# Side-chain changes in an antibody Fv modelled against PhnG

The target is PhnG, a protein of the bacterial phosphonate C-P lyase system.

Target sequence: MKYDADYVMCECPLEPLKGFVEEIEKDYPVRVVKSPDVCLTMVRAEDSLEKQEFYLGEVLTTECEVEVQGEAGYGLCIGEEPVRGYCIAVMDALVRCASDDRRIKEFLDGQSEAVHQSEKEEYARSLQTRVDFKLMEED

Starting Fv, with heavy and light chains each numbered sequentially: VH: EVQLQQSGPELVKPGASVKMSCKASGYFSDKHAINWVKQSHGKSLEWIGRIRPALDQIFYNQKFKGKATLTVDKSSRTAHMELRSLTSADSALYFCVRASDSNIRIMLYWGQGTTVTVSS VL: DILLTQSPAILSVSPGERVSFSCRASQSLLPFLHWYQQRTNGSPRLVIKYTNQLESGIPSRFSGSGSGTDFTLSINSVESEDIADYYCQQNYSFPFTFGGGTKLEIK

Here is the predicted structure of the unmutated complex.
């Protein structure tokens, strides 16, 4: 996998993720341990010079915990995203309890490629903007 | 523990507006989500919308956009819903519902309802 | 909008019988389906959340099951206090929607 699974699941398109989880649940019953919980979470940062934490603010987060075949799965994402949070939790459990099911790895690899392609397109647009700026300056 | 008190019944004429209120008896924070639900003929339930005062966020069911206006008076900690241009189709029981503390999408604490009757 | 279809419209049972309420969704809801009870002249009351999680204070004779588009609320031994209308509700996507309800009666 080219990217961390948590990053891929947070950044990937939601509709394919929902669809995969809907299908995989037919073979892997899911028990919700902690229902999708949307709350305000305090965001802190560290001053790189002083090494002191300081308060930046609060953001909405969604947390979920599930169990699949005795394996816990934990989902965390930013925003009011209960469906994504649930799906992340399910995928987290599946990578441990269903490591020999090729569908899991193939799905994650596919989503990793989709995230990678989207980032390449953003980079290409950034390079195009930089080229335009350079041409203006040379004039 | 959490109890929502809604304003009393309203008998109104077609074309008028009505504004009803909803106040919690316990702790009520601008961080809490308040939903409104219409019940027609003692049966059909329809979600009208949700207001979250802390984020100045309001979601309306498209069917009620232009009909209903949701507000919260932060100083009195009272939620309000105004229905405008009333017709007989607006005659119903209207509930305010506070979401769960832990999940803003779970409608947990229901008021007793406000009956609106639009007379000809 | 997600359509929730409840069947049957009326269930008539004797005390102590097991009953089941059906709710079918127009699309998959994952576990995002909830059940409410409403007694005559009362407000709706949350019974089951997320398909099968019993809400605090609800008797253990209530249970929920299902997945995807087909969901069931069950009462394993009906008591007279369970006479009410029962509604399924989804919070999978906005707008939140309710089923048409099933009325539980005593024969």

All structures here are computed rather than measured, so every effect on binding should be read as a prediction.

## Around target Lys18, Glu58 and Pro36

The first variant changes light tyrosine 92 to glutamate, in CDR-L3, and the modelled interaction stays about the same. The tyrosine hydrogen-bonds to target Lys18 and rests against both that residue and target Val83. Glutamate keeps the Val83 contact and forms a salt bridge with Lys18, apparently an even trade. The starting sequence remains the working design.

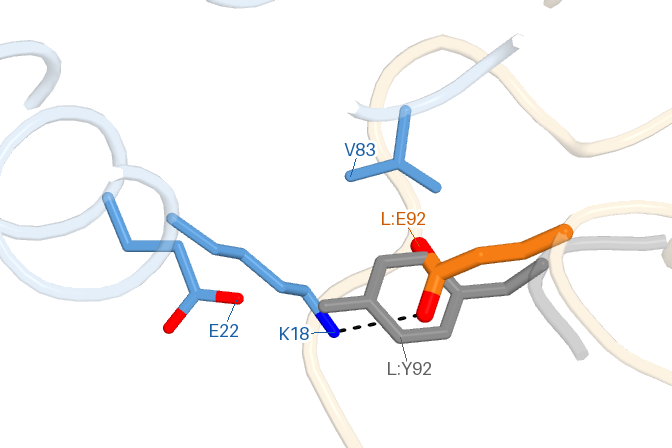
Light tyrosine 92 to glutamate, with the old side chain in gray, the new one in orange, and target Lys18, Glu22 and Val83 in blue. These views use one predicted model apiece and draw its polar contacts as dashes; the text counts only contacts that most of the models share.

Changing heavy phenylalanine 28 to tyrosine in CDR-H1, together with heavy alanine 99 to serine in CDR-H3, makes the modelled interaction much stronger. Neither position has a steady target contact before or after. Elsewhere, heavy Asn103 gains hydrogen bonds to target Asp37 and the Val38 backbone, and heavy Arg105 settles against Val38, while heavy Ile104 leaves target Glu80. The effect may be an indirect one on how CDR-H3 sits, but neither change can be credited alone. Both enter the working design.

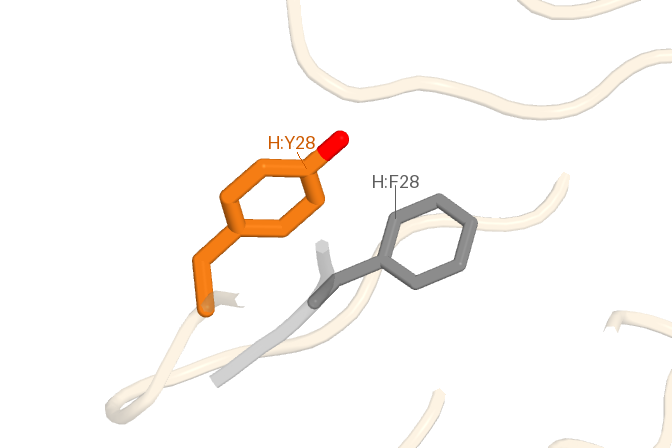
Heavy phenylalanine 28 to tyrosine, with no target residue near enough to be drawn.

Heavy lysine 31 to leucine, in CDR-H1, is computed to be strongly unfavorable. Both side chains touch target Leu40, but only lysine can form the salt bridge with target Glu58. Hydrogen bonds from heavy Asn103 to target Asp37 and Val38 also disappear, as does the backbone bond between heavy Ile104 and Val38. The charge pair may therefore help hold the heavy chain against this strand, and lysine is kept.

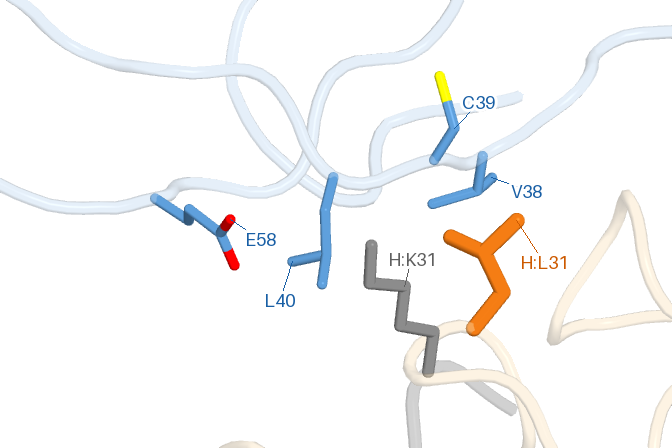
Heavy lysine 31 to leucine, beside target Val38, Cys39, Leu40 and Glu58.

With the change of light tyrosine 50 to serine, in CDR-L2, the modelled interaction gets weaker. Tyrosine lies against Ser35 and Pro36 in a target loop and hydrogen-bonds to the Pro36 backbone. Serine retains only the Ser35 contact, presumably because it is too short to reach farther. Light Gln53 also comes to touch Ser35 without making up the difference, so tyrosine stays.

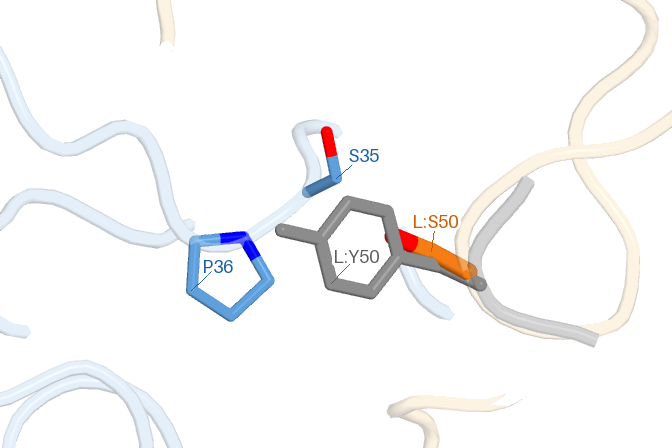
Light tyrosine 50 to serine, beside target Ser35 and Pro36.

## The target's helices, Glu80 and the Asp37 strand

In CDR-L1, light leucine 30 to tryptophan weakens the modelled interaction greatly. Leucine sits against the helical target residues Glu22 and Tyr86. Tryptophan reaches Val21 and Glu25 as well, but the Fv shifts. Although the light chain gains hydrogen bonds to target Lys18 and Glu22, heavy Asn103 loses those to target Pro36 and Asp37, and heavy Arg52 leaves target Leu60. The bulky ring seems to gain local contact at the heavy chain's expense, and it is not adopted.

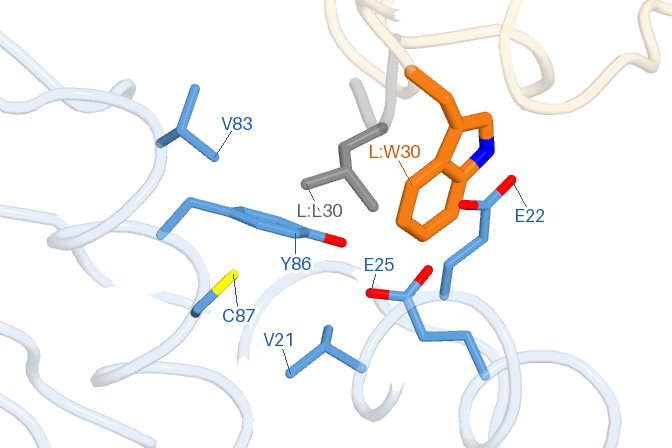
Light leucine 30 to tryptophan, among target residues including Val21, Glu22, Glu25 and Tyr86.

Heavy arginine 50 to lysine, in CDR-H2, is computed to be highly unfavorable. Arginine forms a salt bridge with target Glu80, whereas the lysine variant cannot be placed reliably on the target, leaving no new contacts to interpret. Since the charge is conserved, the reach or hydrogen-bonding geometry of the guanidinium group probably matters. The working design keeps arginine.

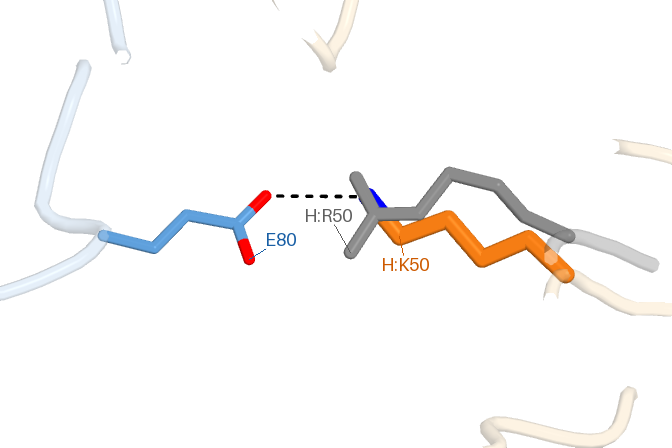
Heavy arginine 50 to lysine, with target Glu80.

The next variant pairs heavy asparagine 103 to lysine, in CDR-H3, with light serine 28 to arginine, in CDR-L1, and the modelled interaction gets much weaker. The lysine forms a salt bridge with target Asp37 but gives up asparagine's hydrogen bonds to that residue and to the Pro36 and Val38 backbone. The arginine keeps serine's contact with target Glu22 and pairs with Glu25, while light Leu30 loses its hold on Glu22 and Tyr86. The new salt bridges apparently cannot offset these losses, though the cost cannot be divided between the changes. Neither is kept.

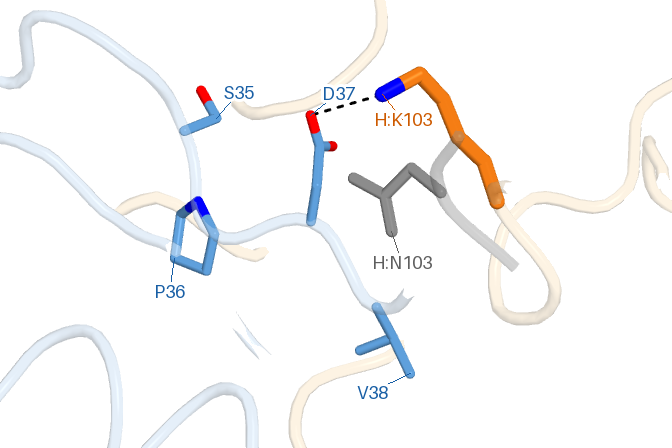
Heavy asparagine 103 to lysine, along target Ser35, Pro36, Asp37 and Val38.

A single change, heavy asparagine 103 to threonine, is computed to be very unfavorable. Threonine only grazes target Ser35 and Asp37 and makes none of asparagine's hydrogen bonds. Neighbouring heavy Ile104 also loses its backbone bond to target Val38 and its contact with Leu60. A shorter, branched side chain seems unable to stand in for the amide, so asparagine remains.

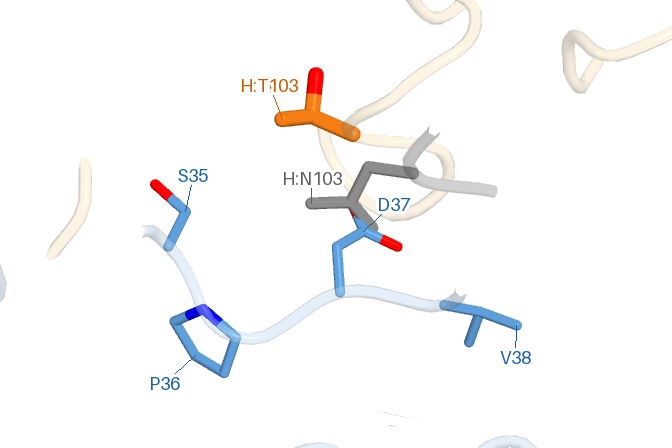
Heavy asparagine 103 to threonine, with target Ser35 through Val38.

The modelled interaction for light leucine 30 to proline is far weaker. Where leucine meets target Glu22 and Tyr86, the proline variant yields no dependable arrangement of the complex. Proline restricts the backbone and removes its amide hydrogen, which may distort CDR-L1. Taken with the tryptophan variant, this suggests a site suited to the size and shape of leucine, which is retained.

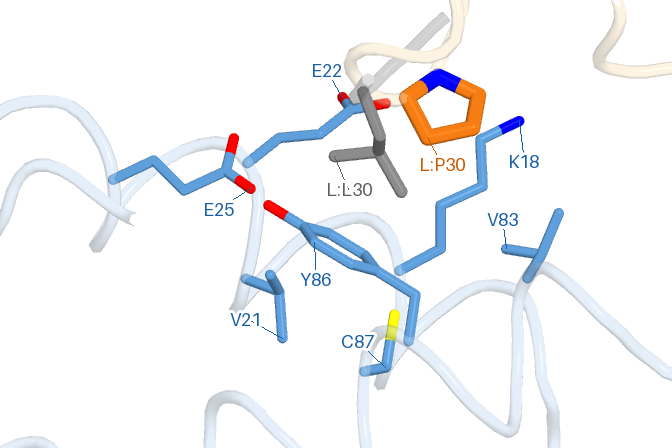
Light leucine 30 to proline, near target residues including Lys18, Glu22, Val83 and Tyr86.

Changing heavy asparagine 103 to arginine is computed to be strongly unfavorable. Arginine forms a salt bridge with target Asp37 and a hydrogen bond with Ser35, but lacks asparagine's bonds to the target backbone. The backbone pairing with target Val38 moves from heavy Ile104 to heavy Ser102, and heavy Arg105 loses contact with Val38. Lysine, threonine and arginine all forfeit the bonds to Pro36 and Val38, suggesting that fitting this backbone matters more than complementing the charge of Asp37. The working design is unchanged.

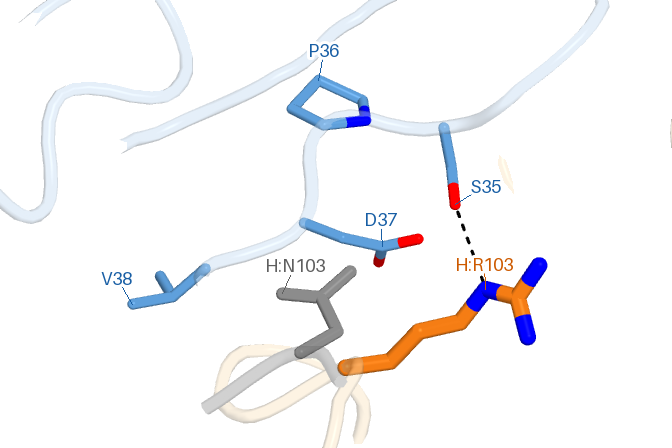
Heavy asparagine 103 to arginine, with target Ser35 through Val38.

## The patch at target Leu40 and Leu60

Heavy arginine 52 to leucine, in CDR-H2, makes the modelled interaction stronger. Either residue touches target Leu60, but with leucine present, nearby heavy Leu55 also closes against target Leu40 and Leu60. An uncharged, hydrophobic side chain plausibly suits this nonpolar patch better and lets the loop settle onto it. Leucine joins the working design.

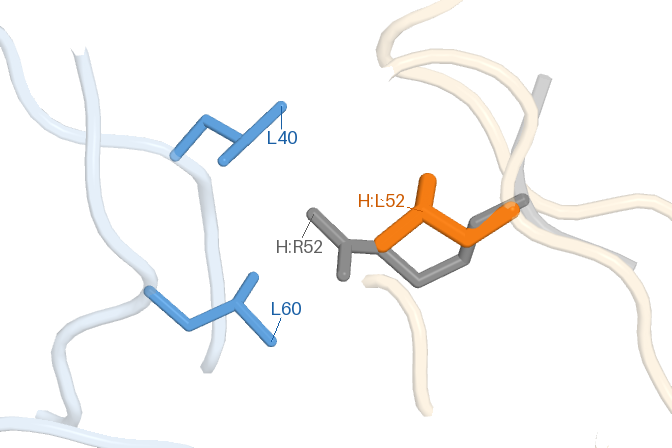
Heavy arginine 52 to leucine, facing target Leu40 and Leu60.

At the same position, heavy leucine 52 to phenylalanine is computed to be roughly neutral. The ring keeps the contact with target Leu60 and extends to Leu40, with no evident benefit. The patch appears to accept either hydrophobic residue, and leucine is carried forward.

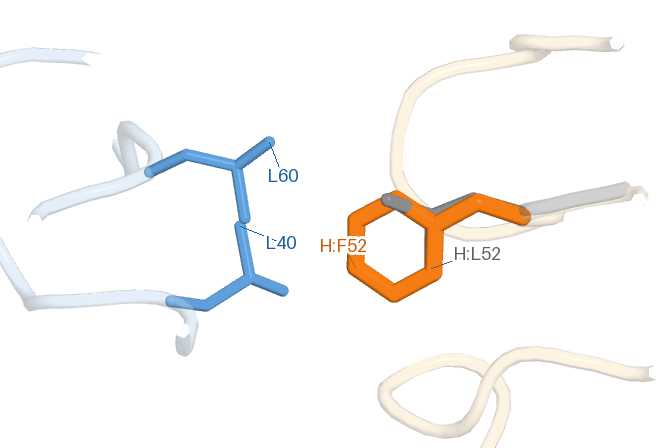
Heavy leucine 52 to phenylalanine, facing target Leu40 and Leu60.

## The CDR-L1 and CDR-H3 contacts

Light proline 31 to leucine, in CDR-L1, is computed to be favorable. Proline touches target Val32 and Tyr86, and leucine only Tyr86, so the local contacts do not explain the gain. However, light Ser28 gains a hydrogen bond to target Glu22, and light Tyr92 gains contact with target Lys18. Releasing proline's constraint may let the light chain sit better against the helices. The change enters the working design.

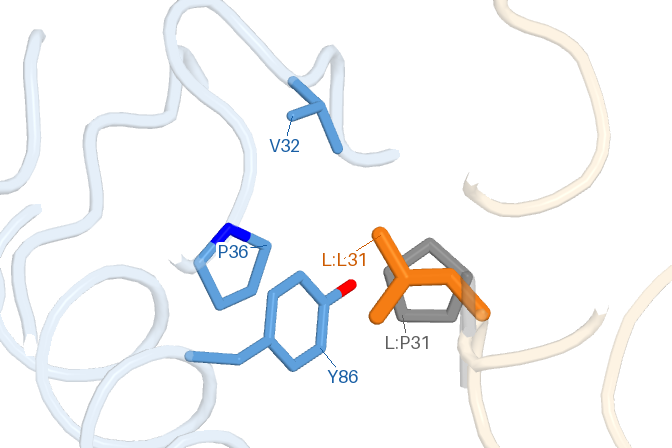
Light proline 31 to leucine, beside target Val32, Pro36 and Tyr86.

Changing heavy serine 102 to valine, in CDR-H3, leaves the modelled interaction essentially unchanged. Both residues merely skim target Asp37, Val38 and Cys39, which may explain the tolerance. Heavy Lys31 loses some close contact with target Glu58, at no clear cost. Serine stays in place.

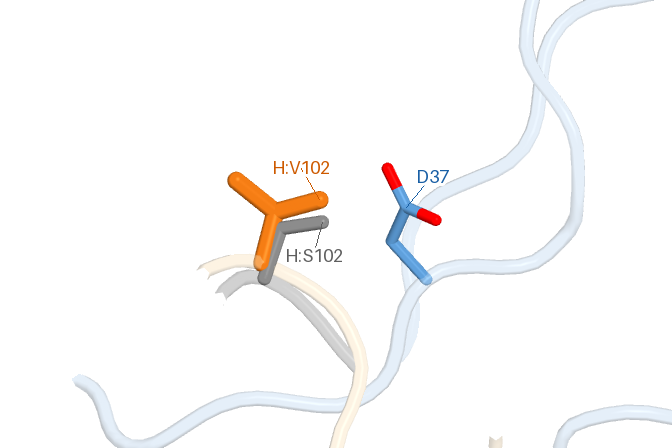
Heavy serine 102 to valine, near target Asp37.

Light serine 28 to histidine makes no appreciable difference to the modelled interaction. Serine hydrogen-bonds to target Glu22, whereas histidine leans against that residue and bonds through its own backbone to target Lys18. Light Leu31 also reaches target Pro36, while heavy Lys31 sits less closely against target Glu58. These exchanges seem to balance, and the working design keeps serine.

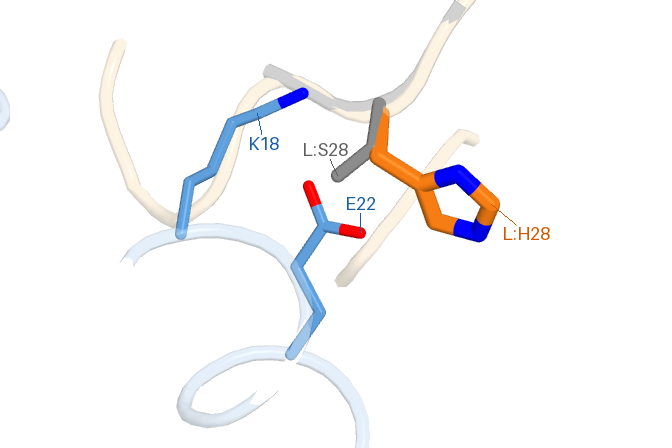
Light serine 28 to histidine, beside target Lys18 and Glu22.

When heavy leucine 52 to arginine, in CDR-H2, is combined with heavy arginine 105 to lysine, in CDR-H3, the modelled interaction becomes much weaker. Arg105 lies against target Val38, Glu80 and Pro82 and forms a salt bridge with Glu80, but lysine touches only Asp37. Residue 52 leaves target Leu60 for a salt bridge with Asp37 and a hydrogen bond to the Val38 backbone. The Fv shifts, and heavy Lys31 loses target Leu40 and Glu58. Arginine was already the poorer choice at position 52, so the share due to Lys105 is uncertain. Neither change is adopted.

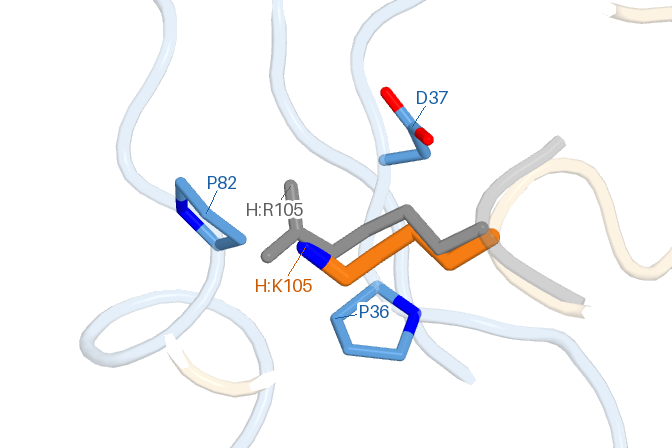
Heavy arginine 105 to lysine, with the old binder laid onto the new pose beside target Pro36, Asp37 and Pro82.

## The whole interface

The best design of the series carries heavy Tyr28, Ser99 and Leu52 together with light Leu31. Its modelled interaction is much stronger than that of the starting Fv, and its interface is predicted with confidence.

Final sequence: VH: EVQLQQSGPELVKPGASVKMSCKASGYYSDKHAINWVKQSHGKSLEWIGRILPALDQIFYNQKFKGKATLTVDKSSRTAHMELRSLTSADSALYFCVRSSDSNIRIMLYWGQGTTVTVSS VL: DILLTQSPAILSVSPGERVSFSCRASQSLLLFLHWYQQRTNGSPRLVIKYTNQLESGIPSRFSGSGSGTDFTLSINSVESEDIADYYCQQNYSFPFTFGGGTKLEIK

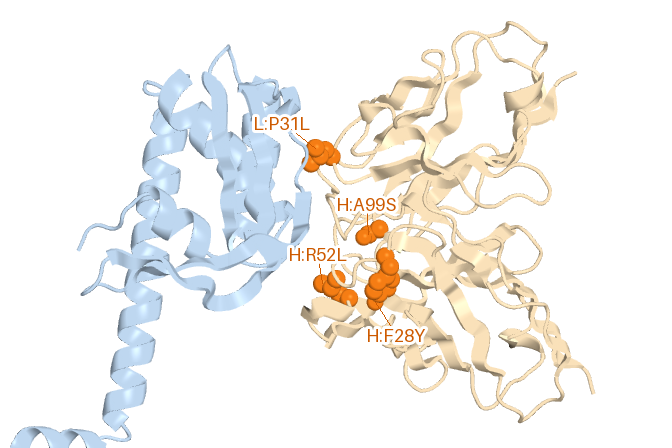
The final complex, with the target in pale blue, the binder in pale orange, and side chains that differ from the start as orange spheres.

The predictions favor a binder whose CDR-H3 hydrogen-bonds along target Pro36 to Val38, through an asparagine at heavy 103 and the backbone of heavy Ile104. Heavy Tyr28 and Ser99, tested only together, appear to support this arrangement indirectly. Around it, the models favor lysine at heavy 31 for target Glu58, arginine at heavy 50 and probably 105 for target Glu80, and hydrophobic residues at heavy 52 and 55 for target Leu40 and Leu60. On the light chain, they favor leucines at 30 and 31, which join light Phe32 against target Tyr86, and tyrosine at 50 against target Ser35 and Pro36. Light 28, light 92 and heavy 102 tolerate histidine, glutamate and valine, respectively.

The predictions disfavor tryptophan or proline at light 30, serine at light 50, leucine at heavy 31, lysine at heavy 50 and arginine at heavy 52. They also weigh against trading the hydrogen bonds of heavy Asn103 for a salt bridge, even with an acidic target residue within reach.